Biochemist: The target is a gammaproteobacterial RTX toxin-activating lysine-acyltransferase: MFTKNILPAIQHDQYILLMRDEFPVAFCSWANLTLTNEVKYVRDVTSLTFEDWNSGERKWLIDWIAPFGDNNTLYRYMRKKFPNEVFRAIRVYPGSTEAKIIHVQGGQINKFTAKKLIQQYQEELIQVLNNHKKIVRG

The starting design is an 82-residue minibinder: MKFDELYNKAAKPIFKWYEEKKKKDPKGQPIIDAIFLFILEILIEMKKDPKKAKKRLKRLAKFFEPYDKELSEELKKLLKEL

Predicted starting complex, target first:
């Protein structure tokens, strides 16, 4: 899965490689998805094609690596780079089918506006997942 | 040679190996993550300054020879494709 994600991130220029004194210390990447593509991604984290990575406006963090304690520096950089956006990420427990969606907000977006947008995205995602089960009316 | 072809042919096996090792120690094995970051930096540098990237890759492969022979061999395979 990880090896599938490197090429799209680099070729779309949708990554940050954080350097400290010529040493790489952290890396993250993101995809910009439509609602259709984020439904696909939530169902299967391996499902994104190269073209999906920049298909829409809904930002998802894909990779995040900071082994030397640079998480906060990378986080601040992302909040500054996309100050009026919200970001989501999927965390999957080892040996489990359960996934958790983590939310992050940009540095200039109002806290209540960000919360409302996150709630809107969550509702839209859930509604699309449920609509397939409601299309037949007896 | 296009970057996409070089990545898929030579670098991808190294990242698959890294992913497998990371799975065995999910708390973050700093050495494994550091190796990944160095390889990733070298691949990104290949787009800008291939001579510098090749030199860095050669030194990285040599550095790991006494510590992780399998990694050193994978890095040498990547070096051959450059």
């Amino acid at each position: 899965m990880f090896t599938k994600n490197i090429l799209p991130a680099i070729q779309h220029d949708q990554y940050i490689l954080l350097m400290r004194d010529e040493f790489p210390v952290a890396f993250c990447s993101w995809a910009n998805l439509t609602l259709t593509n984020e439904v696909k991604y939530v169902r299967d984290v391996t499902s994104l094609t190269f073209e999906d990575w920049n298909s829409g406006e809904r930002k998802w963090l894909i990779d995040w690596i900071a082994p030397f304690g640079d998480n906060n520096t990378l986080y601040r950089y992302m909040r500054k780079k996309f100050p009026n956006e919200v970001f989501r990420a999927i965390r999957v427990y080892p040996g489990s089918t359960e996934a958790k969606i983590i939310h992050v907000q940009g540095g200039q977006i109002n806290k209540f506006t960000a919360k409302k947008l996150i709630q809107q995205y969550q509702e839209e995602l859930i509604q699309v997942l449920n609509n397939h089960k409601k299309i037949v009316r007896g | 040679m296009k970057f996409d072809e070089l990545y898929n042919k030579a670098a991808k096996p190294i990242f698959k190996w890294y992913e497998e090792k990371k799975k065995k120690d999910p708390k973050g094995q700093p050495i494994i993550d550091a190796i990944f970051l160095f390889i990733l930096e070298i691949l990104i540098e290949m787009k800008k300054d291939p001579k510098k990237a090749k030199k860095r890759l050669k030194r990285l492969a040599k550095f790991f020879e006494p510590y992780d022979k399998e990694l050193s061999e994978e890095l040498k395979k990547l070096l051959k494709e450059l």

Where do they meet?

Structural biologist: The binder's first two helices cover a largely hydrophobic target surface: the N-terminal M1 and F2, a helix bearing T3, I6, L7, I10 and Q11, and strands and loops including L17, P24, F27 and I65. All structures and outcomes here are computed, with no measured affinities behind them. Each variant is compared with its parent, the best design so far.

Biochemist: Does D4G, in helix 1, hurt binding?

Structural biologist: Yes, it is predicted to. Binder D4 rests against target L7 and hydrogen-bonds to target Q11, whereas glycine only grazes them. Glycine may also loosen the helix. The parent stays.

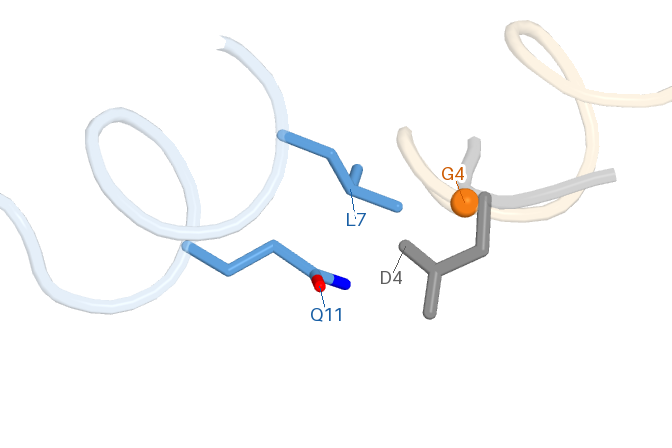
D4G beside target L7 and Q11, with the old side chain gray, the new one orange and target residues blue. Throughout, dashed lines are the polar contacts of just the one model drawn; the text follows the consensus of the predictions, so the two can differ.

Biochemist: Could Y18K, further along that helix, give a tighter hold?

Structural biologist: No, the modelled hold is far looser. Binder Y18 lies against target F2, while lysine finds no lasting partner, and binder E19 loses its packing there too. An aromatic ring probably covers that phenylalanine better than a flexible, charged chain.

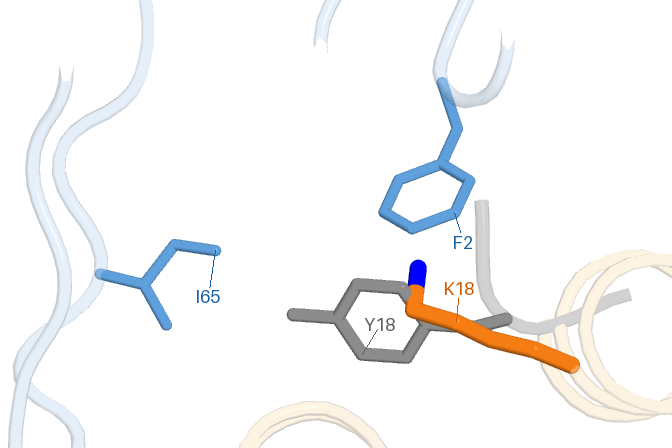
Y18K with target F2 and I65.

Biochemist: Does binding go down after K12R?

Structural biologist: No, predicted binding stays level. Arginine gives up the helix 1 lysine's contact with target T3, while binder E19 gains a hydrogen bond to that residue's backbone. The lysine contact seems dispensable, but the parent stays.

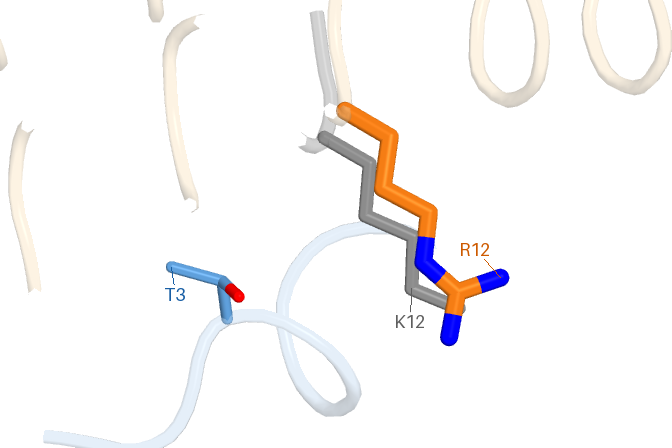
K12R near target T3.

Biochemist: Is D4K with F36L a gain, a loss or neutral?

Structural biologist: Neutral in the predictions, so neither is kept. Binder K4 still touches target L7 but lacks the bond to target Q11. In helix 2, leucine retains target F2 and loses the phenylalanine's reach to target I6 and I65. Opposing effects could be cancelling.

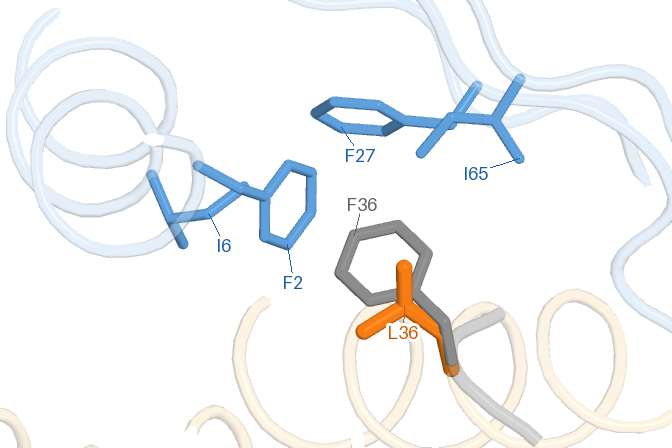
F36L with target F2, I6, F27 and I65.

Biochemist: Does K16R with L37Y improve complementarity?

Structural biologist: No, predicted binding is far worse, and the variant cannot be placed reliably on the target. In the parent, binder K16 merely brushes target T3, whereas binder L37 nestles among target P24, V25, A26 and P67. Tyrosine may be too bulky there, though the replacements are not separated.

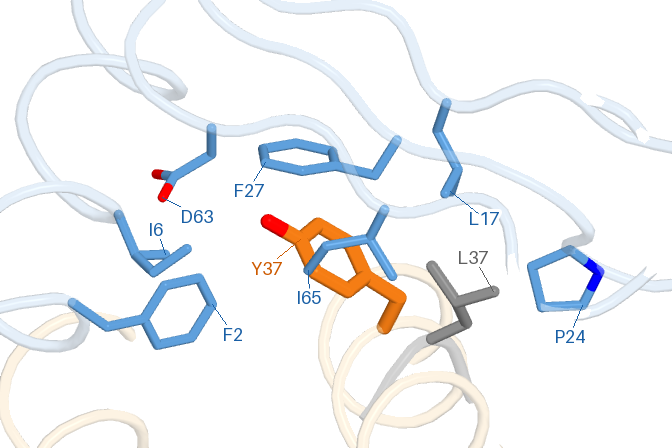
L37Y laid onto the parent's pose, with target residues including P24, F27 and I65.

Biochemist: Does K12F hurt binding?

Structural biologist: No, computed binding is essentially unchanged. Phenylalanine touches target T3 as lysine does. Nearby contacts shuffle, with binder F15 gaining target L7 and binder F3 losing it. Position 12 appears tolerant, and the parent stays.

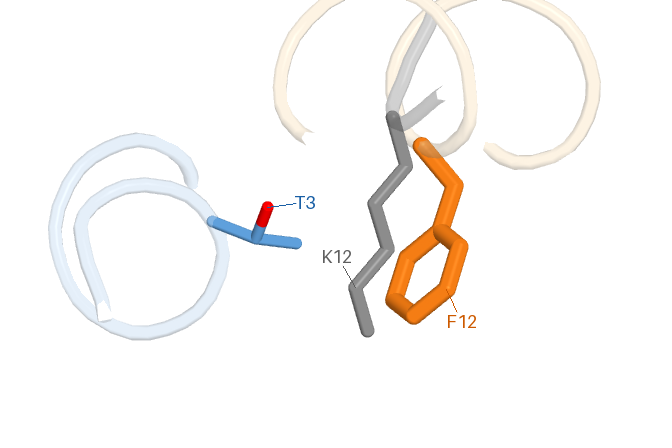
K12F beside target T3.

Biochemist: Could F15Q with E41R tighten the hold?

Structural biologist: No, a looser hold is predicted. At helix 1 position 15, glutamine keeps target T3 but trades target I6 for F2. In helix 2, arginine preserves the glutamate's contacts with target L17, M19 and P24 and adds a hydrogen bond to the target E22 backbone. Lost hydrophobic cover may outweigh that bond, but either replacement could be responsible.

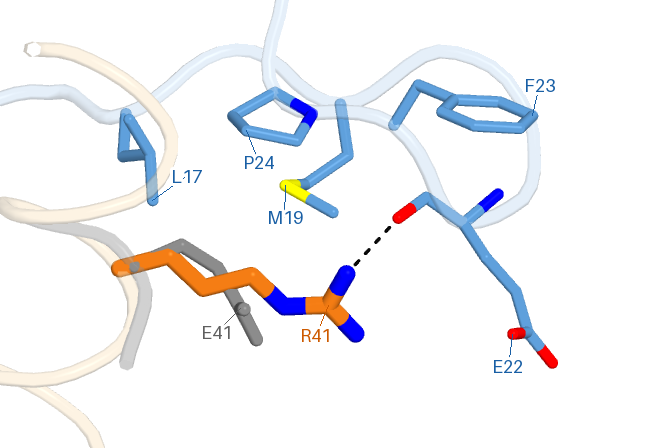
E41R with target L17, M19, E22, F23 and P24.

Biochemist: Does binding drop with D4G and E19G together?

Structural biologist: Yes, it is expected to drop. Binder position 4 again loses its grip, and G19 cannot make the glutamate's hydrogen bonds to the backbone of target M1 and F2. Since D4G alone is also unfavorable, the cost of E19G is unclear.

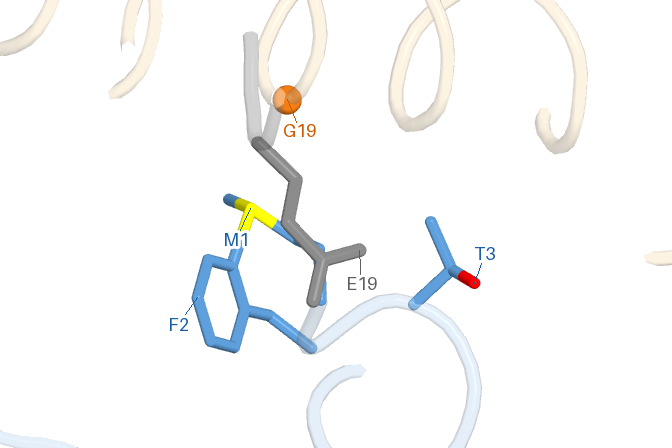
E19G near target M1, F2 and T3.

Biochemist: How would you label Y7L?

Structural biologist: Predicted neutral. The helix 1 tyrosine touches target I6 and L7 and hydrogen-bonds to the target T3 backbone. Leucine keeps only target L7, which binder N8 and F15 now also reach, perhaps compensating. The starting design remains the parent.

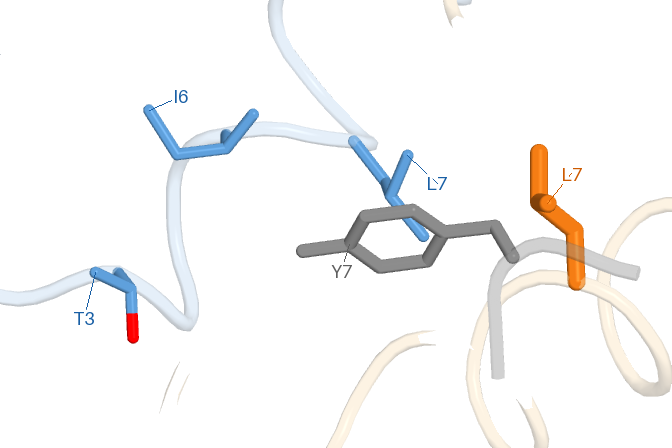
Y7L with target T3, I6 and L7.

Biochemist: Does L40Y with E41M, both in helix 2, improve the fit?

Structural biologist: No, modelled binding worsens. Tyrosine keeps the leucine's contacts with target I6 and F27, adds target I10 and hydrogen-bonds to target D63. Methionine touches the same residues as glutamate. Binder F36 loses target I6, which could reflect crowding, but the contacts offer no clear explanation.

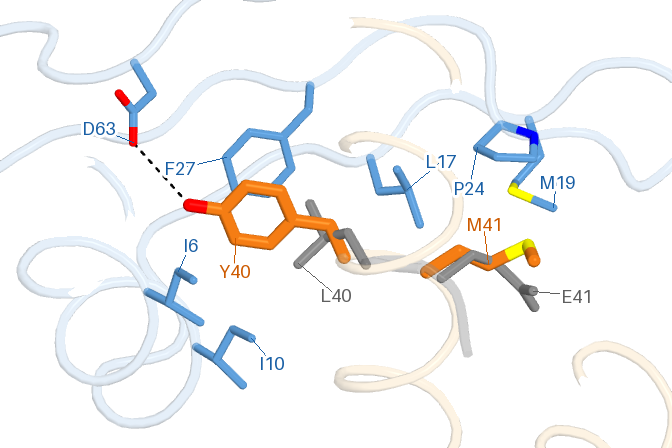
L40Y and E41M with target I6, I10, L17, M19, P24, F27 and D63.

Biochemist: Does F15N hurt binding?

Structural biologist: Yes, according to the prediction. Asparagine retains target T3 but loses target I6, just as glutamine does. That suggests binder position 15 needs a sizeable nonpolar side chain to cover the isoleucine.

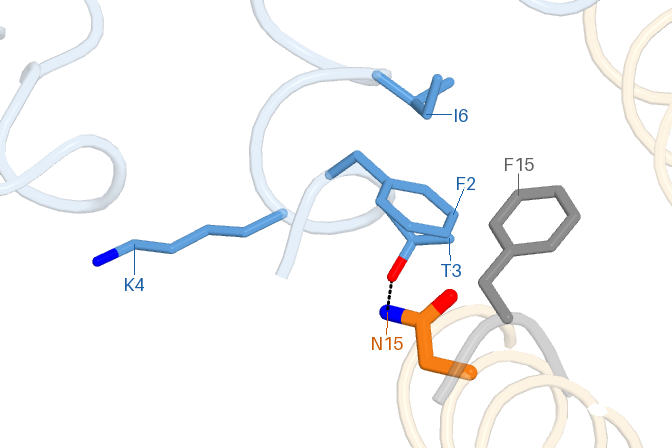
F15N with target F2, T3, K4 and I6.

Biochemist: Could E19D with L40I give a tighter hold?

Structural biologist: Yes, a far tighter predicted hold, and this becomes the parent. Binder E19 bonds to the backbone of target M1 and F2; the shorter aspartate instead touches and hydrogen-bonds to target T3. Carboxylates often suit the start of a helix, where that threonine sits. Isoleucine keeps target I6 and F27, while binder L43 gains target I10 and binder R56 forms a salt bridge with target E22. That bridge also appears in unimproved variants, and neither replacement can take sole credit.

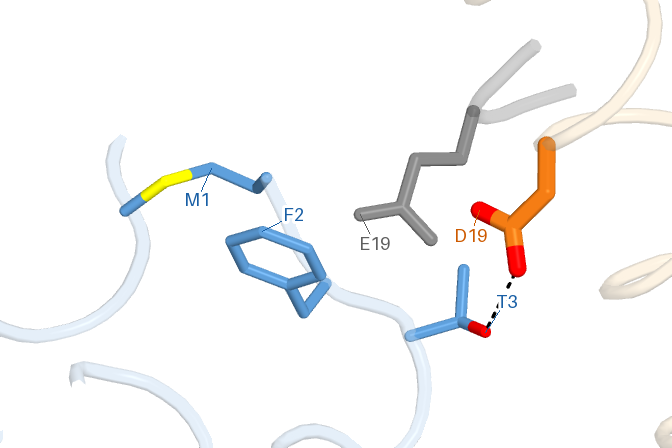
E19D with target M1, F2 and T3.

Biochemist: On this parent, does binding fall after P30F with I40S?

Structural biologist: Yes, it is predicted to fall steeply. In helix 2, phenylalanine adds target P67 to the proline's contact with target F68. Serine keeps target F27 but loses I6, and binder D19 lets go of target T3. A small polar residue probably underfills this hydrophobic spot, though P30F may contribute.

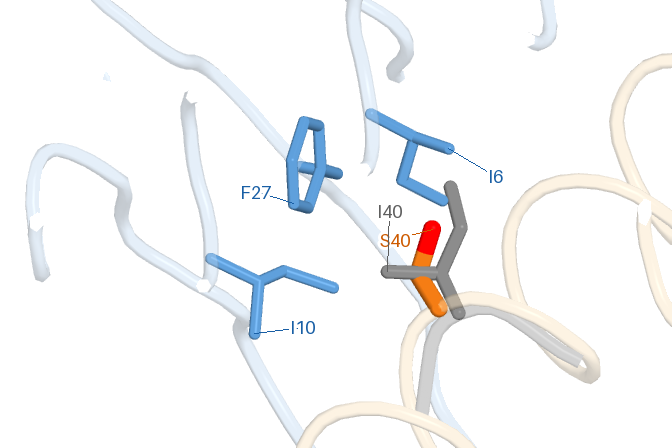
I40S with target I6, I10 and F27.

Biochemist: Gain, loss or neutral for P30V with F36V?

Structural biologist: Computed as neutral, so the parent stays. Binder V30 touches target F68 as proline does. Binder V36 exchanges target T3, I6 and I65 for M1. The ring at position 36 seems unnecessary, at least in this pairing.

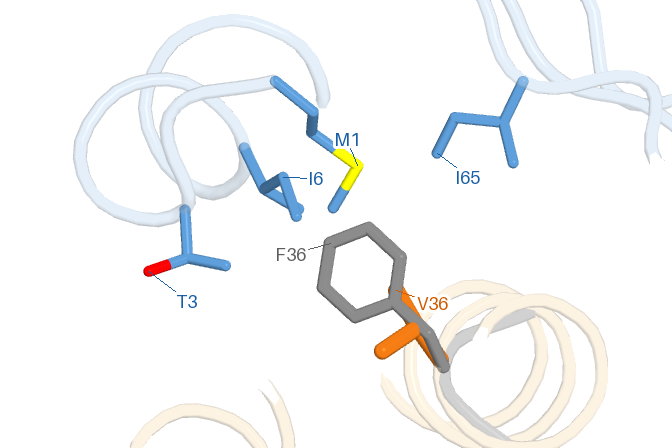
F36V with target M1, T3, I6 and I65.

Biochemist: Does F36S improve complementarity?

Structural biologist: No, predicted binding is far worse. Serine abandons target T3, I6 and I65 and touches only target F2. Valine loses those same partners without a net penalty, so serine's polarity may matter more than the missing contacts.

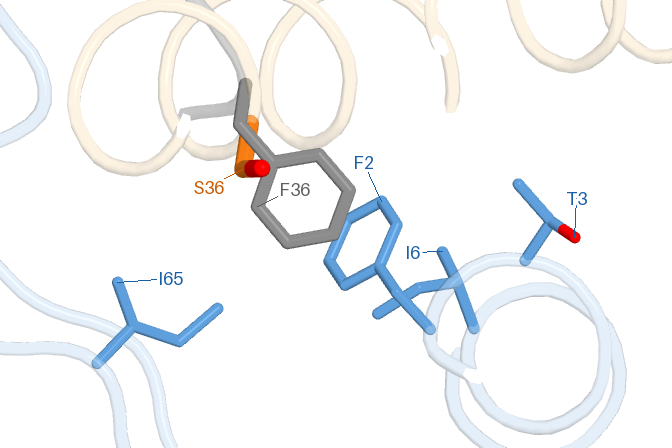
F36S with target F2, T3, I6 and I65.

Biochemist: Does F36L alone hurt this parent's binding?

Structural biologist: No, it is predicted to help, and this becomes the parent. Leucine releases target I6 but keeps T3 and I65, and binder D19 gains a hydrogen bond to the target T3 backbone. A slimmer hydrophobic side chain may let the aspartate settle. The earlier neutral result involves D4K and a different parent, so context may matter.

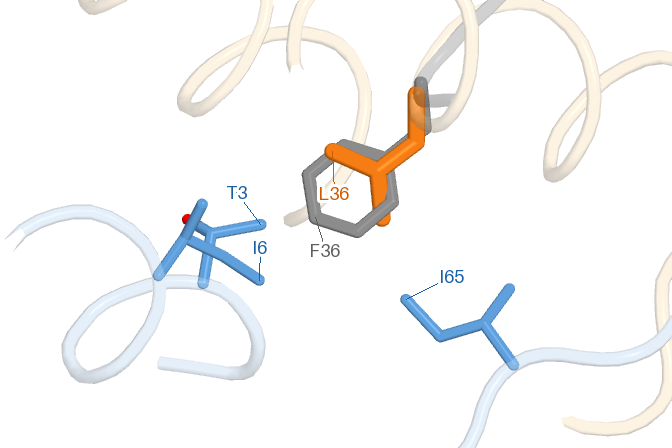
F36L with target T3, I6 and I65.

Biochemist: Could E20D tighten the hold?

Structural biologist: No, the predicted hold stays similar. Neither acid makes persistent contact with the target from this helix 1 position, and the charge is unchanged. The parent stays.

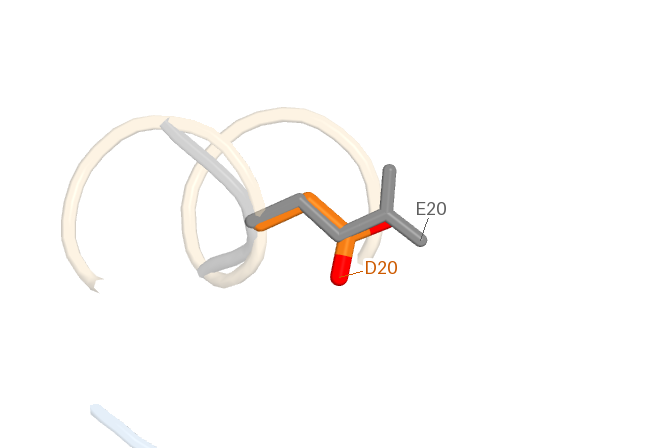
E20D, with no target residue close enough to draw.

Biochemist: Which design is best overall?

Structural biologist: The one carrying E19D, F36L and L40I, with a confidently modelled interface and far better predicted binding than the start: MKFDELYNKAAKPIFKWYDEKKKKDPKGQPIIDAILLFIIEILIEMKKDPKKAKKRLKRLAKFFEPYDKELSEELKKLLKEL

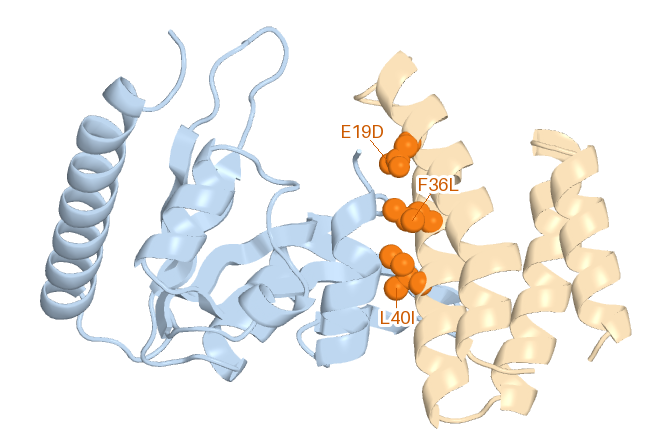
The final complex, with the target pale blue, the binder pale orange and side chains that differ from the start as orange spheres.

Biochemist: What does this target want from a binder?

Structural biologist: The predictions favor a hydrophobic face with a well-placed polar anchor. On helix 1, they favor aromatic F15 over target I6, aromatic Y18 against target F2, and D19 hydrogen-bonding at the start of the target helix. On helix 2, they favor medium-sized aliphatic residues: L36 against target T3 and I65, L37 along the target strand from P24 to F27, and I40 against target I6 and F27. The evidence for binder positions 19, 37 and 40 comes from paired replacements.

Binder positions 7, 12 and 20 tolerate the replacements tried. The predictions argue against glycine at binder position 4, polar residues at 15 and 36, and lysine at 18, and less certainly against tyrosine at 37 or 40 and serine at 40. Extra contacts alone do not ensure better predicted binding.